# A minibinder against an Enterococcus isochorismatase-like protein

The target was an isochorismatase-like domain-containing protein from Enterococcus.

Target sequence: MSKSALLVVDVQTGTIAPLIGKEPFLKNVNAVIDQFHKKRLPVVLIKKAGYGELSPKLHQEACDLVVTKVQMNTFKAAEFKTLMEENDFENFVVVGLMSNACVQATCKGALAEGFPVTLIEDAHDSVLKPIRNIWNKKLKNAGVMTMTTKEYIEKLKKE

Starting binder sequence: MKKILFAIYRNGNLVSLDFAFIDEKTGEVVDDVVWAEGDPEYLEEAEKILKKYGFPPEDLDKMKKMSKEELKKLFEEKGIKVEIVEID

A model of the two together, with the target as the first chain:
């Protein structure tokens, strides 16, 4: 069984506040978190310094891993590098905020480190919904695997 | 071409500028760039995109000291619609 880790990028009080239609976004993020918890797969909650606390609406559990970063690219963060040394993560699944900033930088960071990465197409967002669409296309063209929340959950349940 | 800037403020401080470039015929975003405080890694790419659309980069330190009205005027004179976003 492949050891996937879920990266929940920067879902914080300060990043979620400007979103329009944030409830469907949060529902999708939490659906993926719930499946990872069910499968006892690692969930890594990432905070960007200066953007407030993790959203209290996240289905966070005490066993979840928390990383604070100042960089857009999670793979450059010292705390995350330490976590990588302590865990045998084989691939990453990415959700969170924002499509055109920390999400895309983290996806590209995973590829640059030689990891397979899956972006959940409807579980990342930005201040404008069309920005999400362009980054789904750009990242797929760069080698990121993309699928919807529904598709991913169905795939994970078959394992 | 429609051009929108989201100027994002936290506790009265400018923390991010998020530019979107939209094809008016389709409504699709054809390009975008973000500048964020503390993230120098993407400034070169942001400068390239802004140059492509005819906008040289502005001094971020100056923009942080501007009133929201001054910032809005600066970019609207350049044909960019400005939306002010308050977080926290």
């Amino acid at each position: 069984m492949s050891k996937s880790a879920l990266l929940v990028v920067d879902v914080q009080t300060g990043t979620i506040a400007p979103l329009i239609g944030k409830e469907p976004f949060l529902k999708n993020v939490n659906a993926v978190i719930d499946q990872f918890h069910k499968k006892r797969l690692p969930v890594v909650l990432i905070k960007k310094a200066g953007y407030g606390e993790l959203s209290p609406k996240l289905h966070q559990e005490a066993c979840d891993l928390v990383v604070t970063k100042v960089q857009m690219n999670t793979f450059k963060a010292a705390e995350f590098k330490t976590l990588m040394e302590e865990n045998d993560f084989e691939n990453f699944v990415v959700v969170g905020l924002m499509s055109n900033a920390c999400v895309q930088a983290t996806c590209k960071g995973a590829l640059a480190e030689g990891f397979p990465v899956t972006l959940i197409e409807d579980a990342h967002d930005s201040v404008l919904k069309p920005i999400r669409n362009i980054w789904n296309k750009k990242l797929k063209n760069a080698g990121v695997m993309t699928m919807t929340t529904k598709e991913y959950i169905e795939k994970l349940k078959k394992e | 071409m429609k051009k929108i800037l989201f100027a994002i403020y936290r506790n009265g401080n400018l923390v991010s500028l998020d530019f979107a470039f939209i094809d008016e015929k389709t409504g699709e975003v054809v390009d975008d760039v973000v500048w964020a405080e503390g993230d120098p890694e993407y400034l070169e790419e942001a400068e390239k995109i802004l140059k492509k659309y005819g906008f040289p980069p502005e001094d971020l330190d100056k923009m942080k000291k501007m009133s929201k009205e001054e910032l809005k005027k600066l970019f609207e004179e350049k044909g960019i619609k400005v939306e002010i976003v308050e977080i926290d």

All structures and binding outcomes described here were computed predictions, not experimental measurements.

## The helix and the loops

The first variant, E37Y+E41L, was expected to hurt binding relative to the starting design, which served as the initial reference. Binder E37 lay in a loop without a stable partner, while E41, in the first helix, formed a salt bridge with target K76. Leucine cannot supply that charge pair, but the variant could not be placed reliably on the target, and neither substitution could be blamed individually.

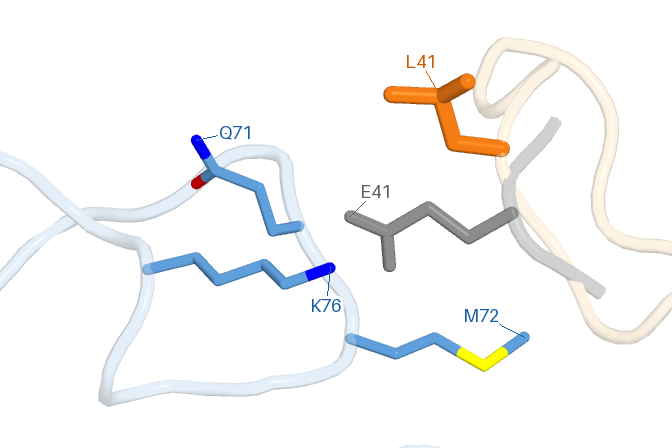
E41L near target Q71, M72 and K76, with the variant overlaid on the earlier pose, the old side chain in gray, the new one in orange and target residues in blue. These views use one predicted model apiece and draw its polar contacts as dashes; the text follows the consensus of the predictions, so the two can differ.

G38E+I87V was also expected to hurt. Both positions lay in binder loops, where G38 had no lasting contact and I87 rested against target G14, P18 and Y51. Valine has less reach than isoleucine, and replacing glycine restricts the backbone, but without a dependable pose these explanations remained conjecture.

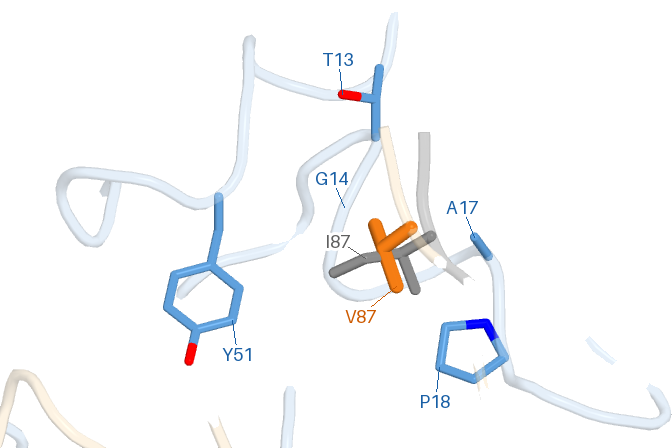
I87V, overlaid on the earlier pose, beside target G14, P18 and Y51.

## The first and second strands

S16H+F19I, in the second strand, was expected to help and became the reference. Neither original residue had engaged the target consistently. Afterwards, binder H16 only brushed target Y51 and A101, and I19 still had no partner. Elsewhere, backbone hydrogen bonds appeared from binder V15 to target Y51 and from binder E37 to target K48, while binder I87 lost target P18. The benefit may therefore have come from how the sheet settled, though it could not be assigned to either substitution.

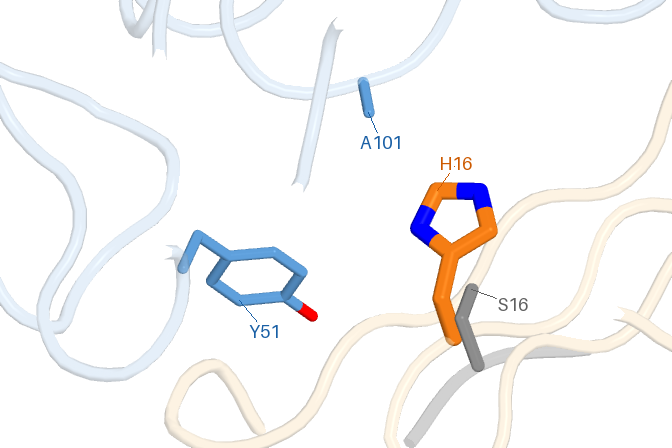
S16H with target Y51 and A101.

The prediction for I4L, in the first strand, was that it would help, and it was carried forward. Isoleucine had only grazed target L128, whereas leucine packed against it. The two side chains are the same size, so the different branching probably suited this nonpolar surface, enough to offset losing the backbone hydrogen bond from binder E37 to target K48.

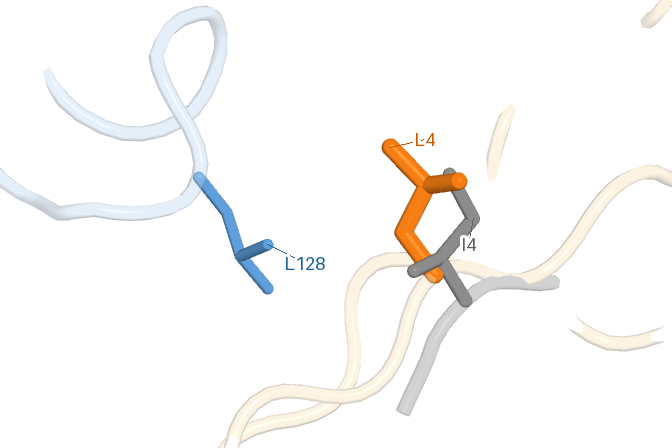
I4L beside target L128.

Y9W, further along that strand, was expected to make little difference, and the reference stood. Tyrosine had made no persistent contact, but the larger tryptophan reached target P18, M98 and V127. The binder shifted, bringing its L5 onto target L128 and P130 and its L14 onto target Y51. In exchange, binder L4 left target L128, and binder F6 left target P18 and V127. Gains and losses apparently cancelled.

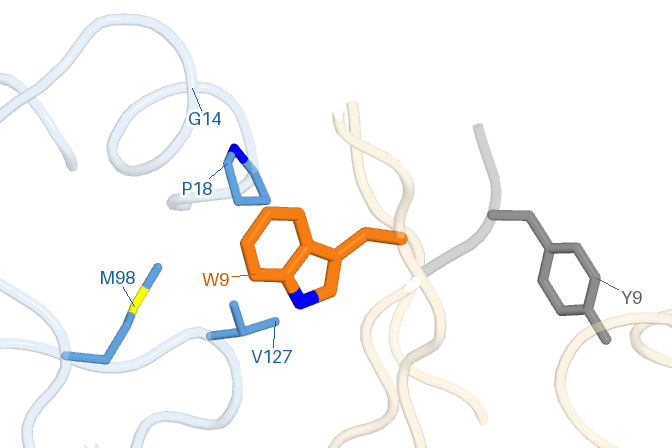
Y9W among target G14, P18, M98 and V127, with the old binder overlaid on the new pose.

## Polar contacts and the flanking patches

D32N+E83Q was expected to hurt severely. In the third strand, binder D32 had hydrogen-bonded to target N100 and W135, packed against I131 and W135, and formed a salt bridge with K138. Asparagine, similar in shape but neutral, merely rested against target N100. In the fourth strand, glutamine lost the marginal contact that binder E83 had made with target P18 and V127. The broken aspartate network was the likelier cause, although this variant did not separate the two.

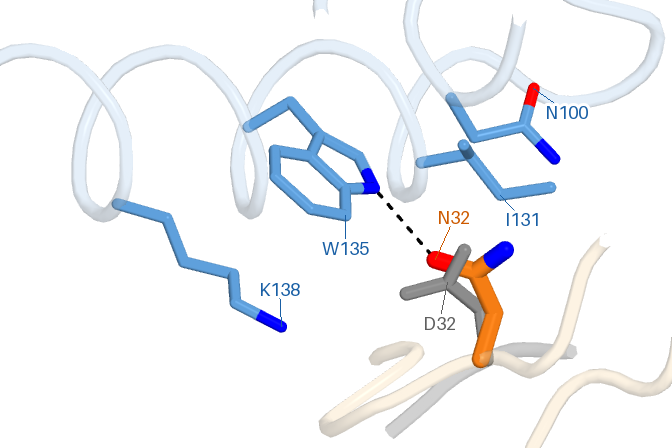
D32N with target N100, I131, W135 and K138.

In the first helix, Y42M was expected to hurt and was set aside. Tyrosine had lain against target M72 and A105, while methionine reached only M72. Packing also disappeared between binder F6, A20 and D32 and target L128, I131 and W135, respectively. Despite gains at target Y51 and K48, the ring seemed to support this pose better than a flexible chain did.

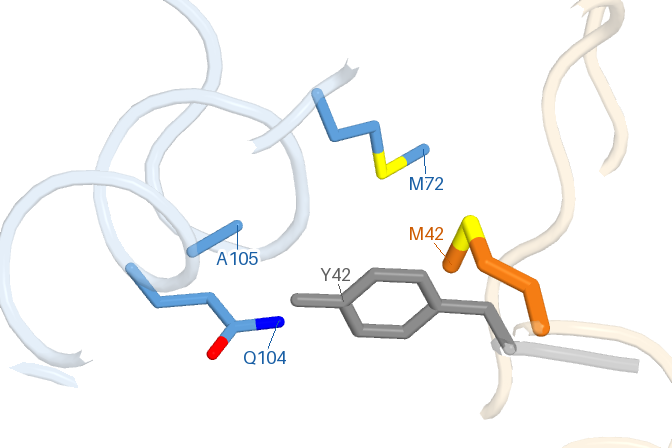
Y42M near target M72, Q104 and A105.

With I87Y, the expected effect was again to hurt binding. Isoleucine in the terminal loop had contacted target G14 and Y51, but tyrosine lay against target I20 and V127 in a shifted pose. Binder A7 and Y9 gained contacts as L4 and F6 lost theirs. The bulkier ring may have fitted the original site poorly.

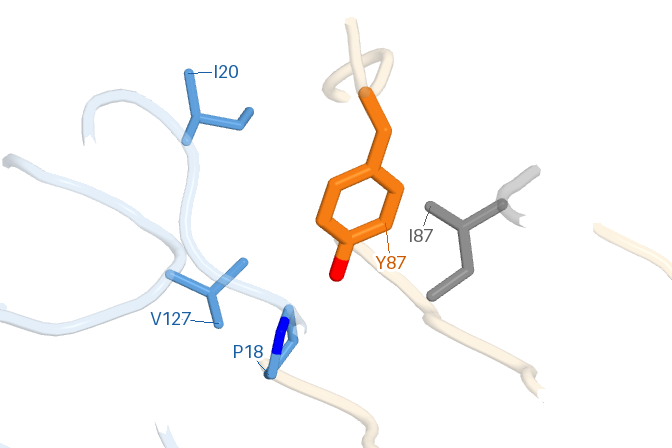
I87Y with target P18, I20 and V127, the old binder overlaid on the new pose.

V15L+D18T altered the second strand and was expected to hurt. Binder V15 had made a backbone hydrogen bond to target Y51, which leucine did not retain. Binder D18 had hydrogen-bonded to target N100 and packed against L128, whereas threonine only packed, against target V127 and L128. The pose also moved, at the expense of binder L4 and F6. New nonpolar contacts apparently did not compensate, but each substitution's share was unknown.

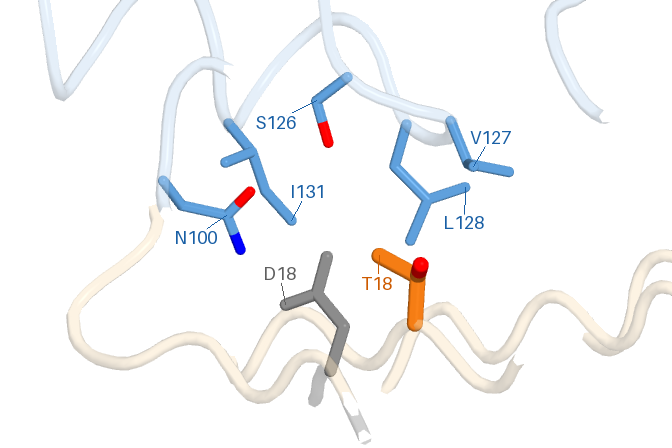
D18T among target N100, V127, L128 and I131.

The charge reversal E37R was expected to hurt as well, leaving the reference unchanged. This loop glutamate had lightly touched target K48 and V70, and arginine only skimmed K48. Further away, binder A20 lost target I131, and binder D32 lost both its packing against target W135 and its salt bridge with K138. A positive charge near a lysine may have been unfavorable, though the local contacts explained little.

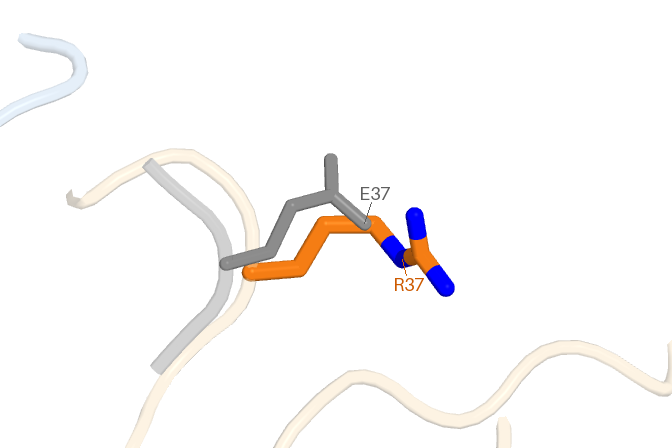
E37R, with no target residue near enough to be drawn.

## The sheet face and the adjoining helix

Y9W+Y42M was expected to help, although one substitution alone had been neutral and the other harmful. Both entered the reference. Where binder Y9 had lacked a partner, W9 packed against target A17 and P18, while binder M42 kept target M72 but lacked the tyrosine's contact with A105. The pose shifted: binder L5 and A7 took over target L128 from L4, binder F6 left target P18 and V127, and binder D18 gained a hydrogen bond to the backbone of target V127. Methionine's flexibility may have suited the register favored by tryptophan, so that its value depended on the pose.

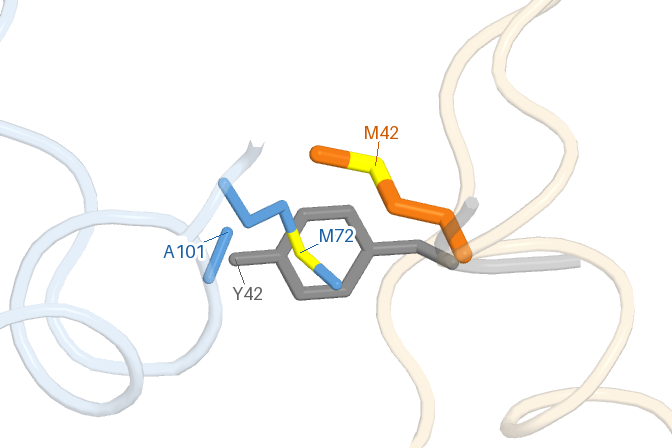
Y42M beside target M72 and A101, with the old binder overlaid on the new pose.

D32S was expected to hurt greatly. Serine kept a hydrogen bond to target N100 and contact with I131, but lost the aspartate's interactions with target W135 and its salt bridge with K138. New packing by binder D39 and E41 did not make up for this. The single substitution isolated position 32 and, consistent with the asparagine variant, suggested that the site needed a charged carboxylate able to accept several hydrogen bonds.

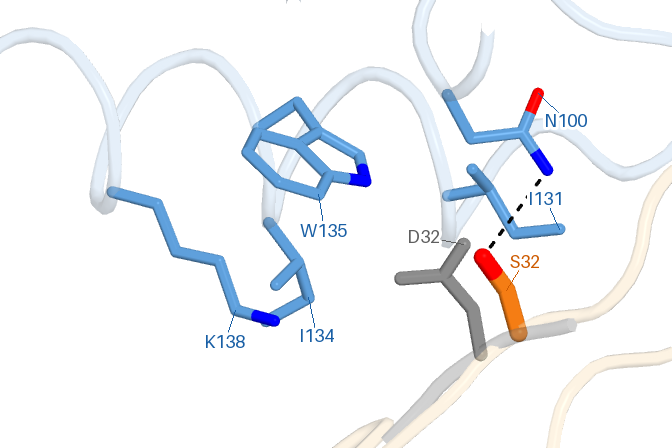
D32S with target N100, I131, W135 and K138.

A20V, in the second strand, was likewise expected to hurt by a wide margin. Alanine had sat against target I131, and valine touched both I131 and L128. However, binder D18 lost its hydrogen bond to the target V127 backbone, and binder V29 lost target P130. The branched side chain probably acted as a wedge where the surfaces approached closely.

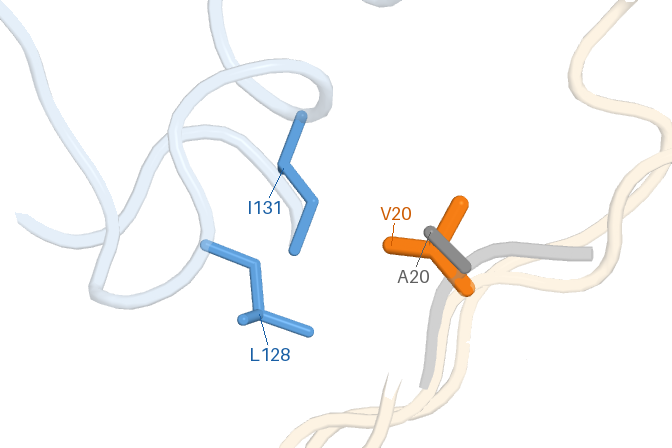
A20V beside target L128 and I131.

For N11V+V34A, the expectation was that it would help, and it replaced the reference. In the first strand, binder N11 had been unengaged, whereas valine offered a nonpolar surface to target Y51. In the third, binder V34 had packed against target N100 and A101, which alanine scarcely reached. Binder W9 exchanged target A17 for M98 and V127, and binder L5 gained target P130, although binder D18 lost its bond to the target V127 backbone. The added packing, the reduced bulk or both could have been responsible.

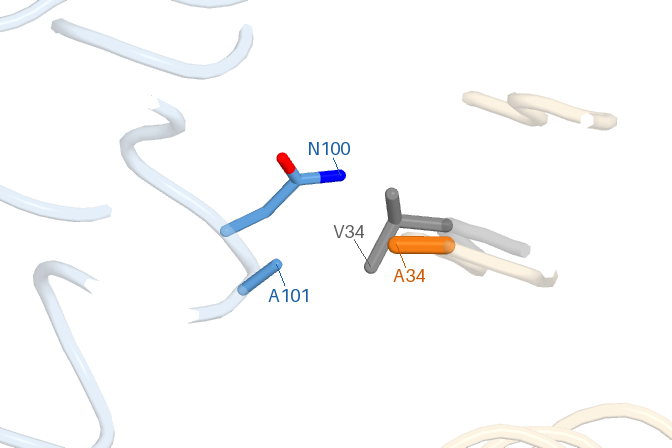
V34A with target N100 and A101.

W9M+E45I was expected to hurt and was not retained. Methionine preserved the tryptophan's contacts with target P18 and V127 but not M98. In the helix, binder E45 had lacked a stable partner, and isoleucine only grazed target M72. Binder V11 lost its packing and H16 its hydrogen bond with target Y51, and binder V85 left target L128. The broad indole may have held the sheet in register, although a cost from E45I could not be excluded.

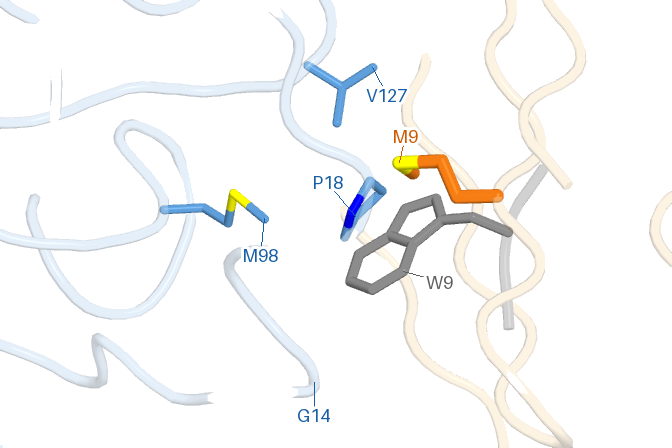
W9M among target G14, P18, M98 and V127.

## The complete interface

The best design carried I4L+Y9W+N11V+S16H+F19I+V34A+Y42M. Together these substitutions were expected to help greatly relative to the start, and the interface was modelled with confidence.

Final binder sequence: MKKLLFAIWRVGNLVHLDIAFIDEKTGEVVDDVAWAEGDPEMLEEAEKILKKYGFPPEDLDKMKKMSKEELKKLFEEKGIKVEIVEID

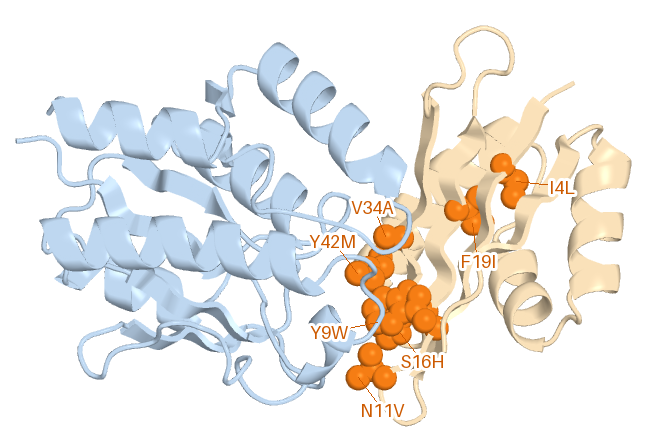
The final complex, with the target in pale blue, the binder in pale orange and side chains that differ from the start as orange spheres.

The predictions favored a sheet combining an acidic anchor with closely fitted nonpolar side chains. The clearest preferences were for aspartate at binder position 32, engaging target N100, W135 and K138, and a small alanine at position 20, against target I131. Binder D18 supplied another hydrogen bond to target N100.

Around these, binder L5, A7 and V85 covered target L128, and binder V29 met target P130 and I134. A large aromatic residue at binder position 9 spanned target P18, M98 and V127, with binder I87 alongside. That tryptophan was favored when paired with a flexible methionine at position 42, against target M72. Binder V11 and H16 offered packing and a hydrogen bond to target Y51, while the acidic binder residues D39 and E41 engaged target K48 and the M72 backbone, respectively.

The predictions argued against neutralizing binder D32, adding branched bulk at A20, placing arginine at position 37 or putting tyrosine at position 87. Less directly, because the substitutions came in pairs, they also discouraged replacing binder D18, E41 or W9. Extra nonpolar contact was generally not favored when it came at the cost of the acidic anchors or the close fit of the sheet.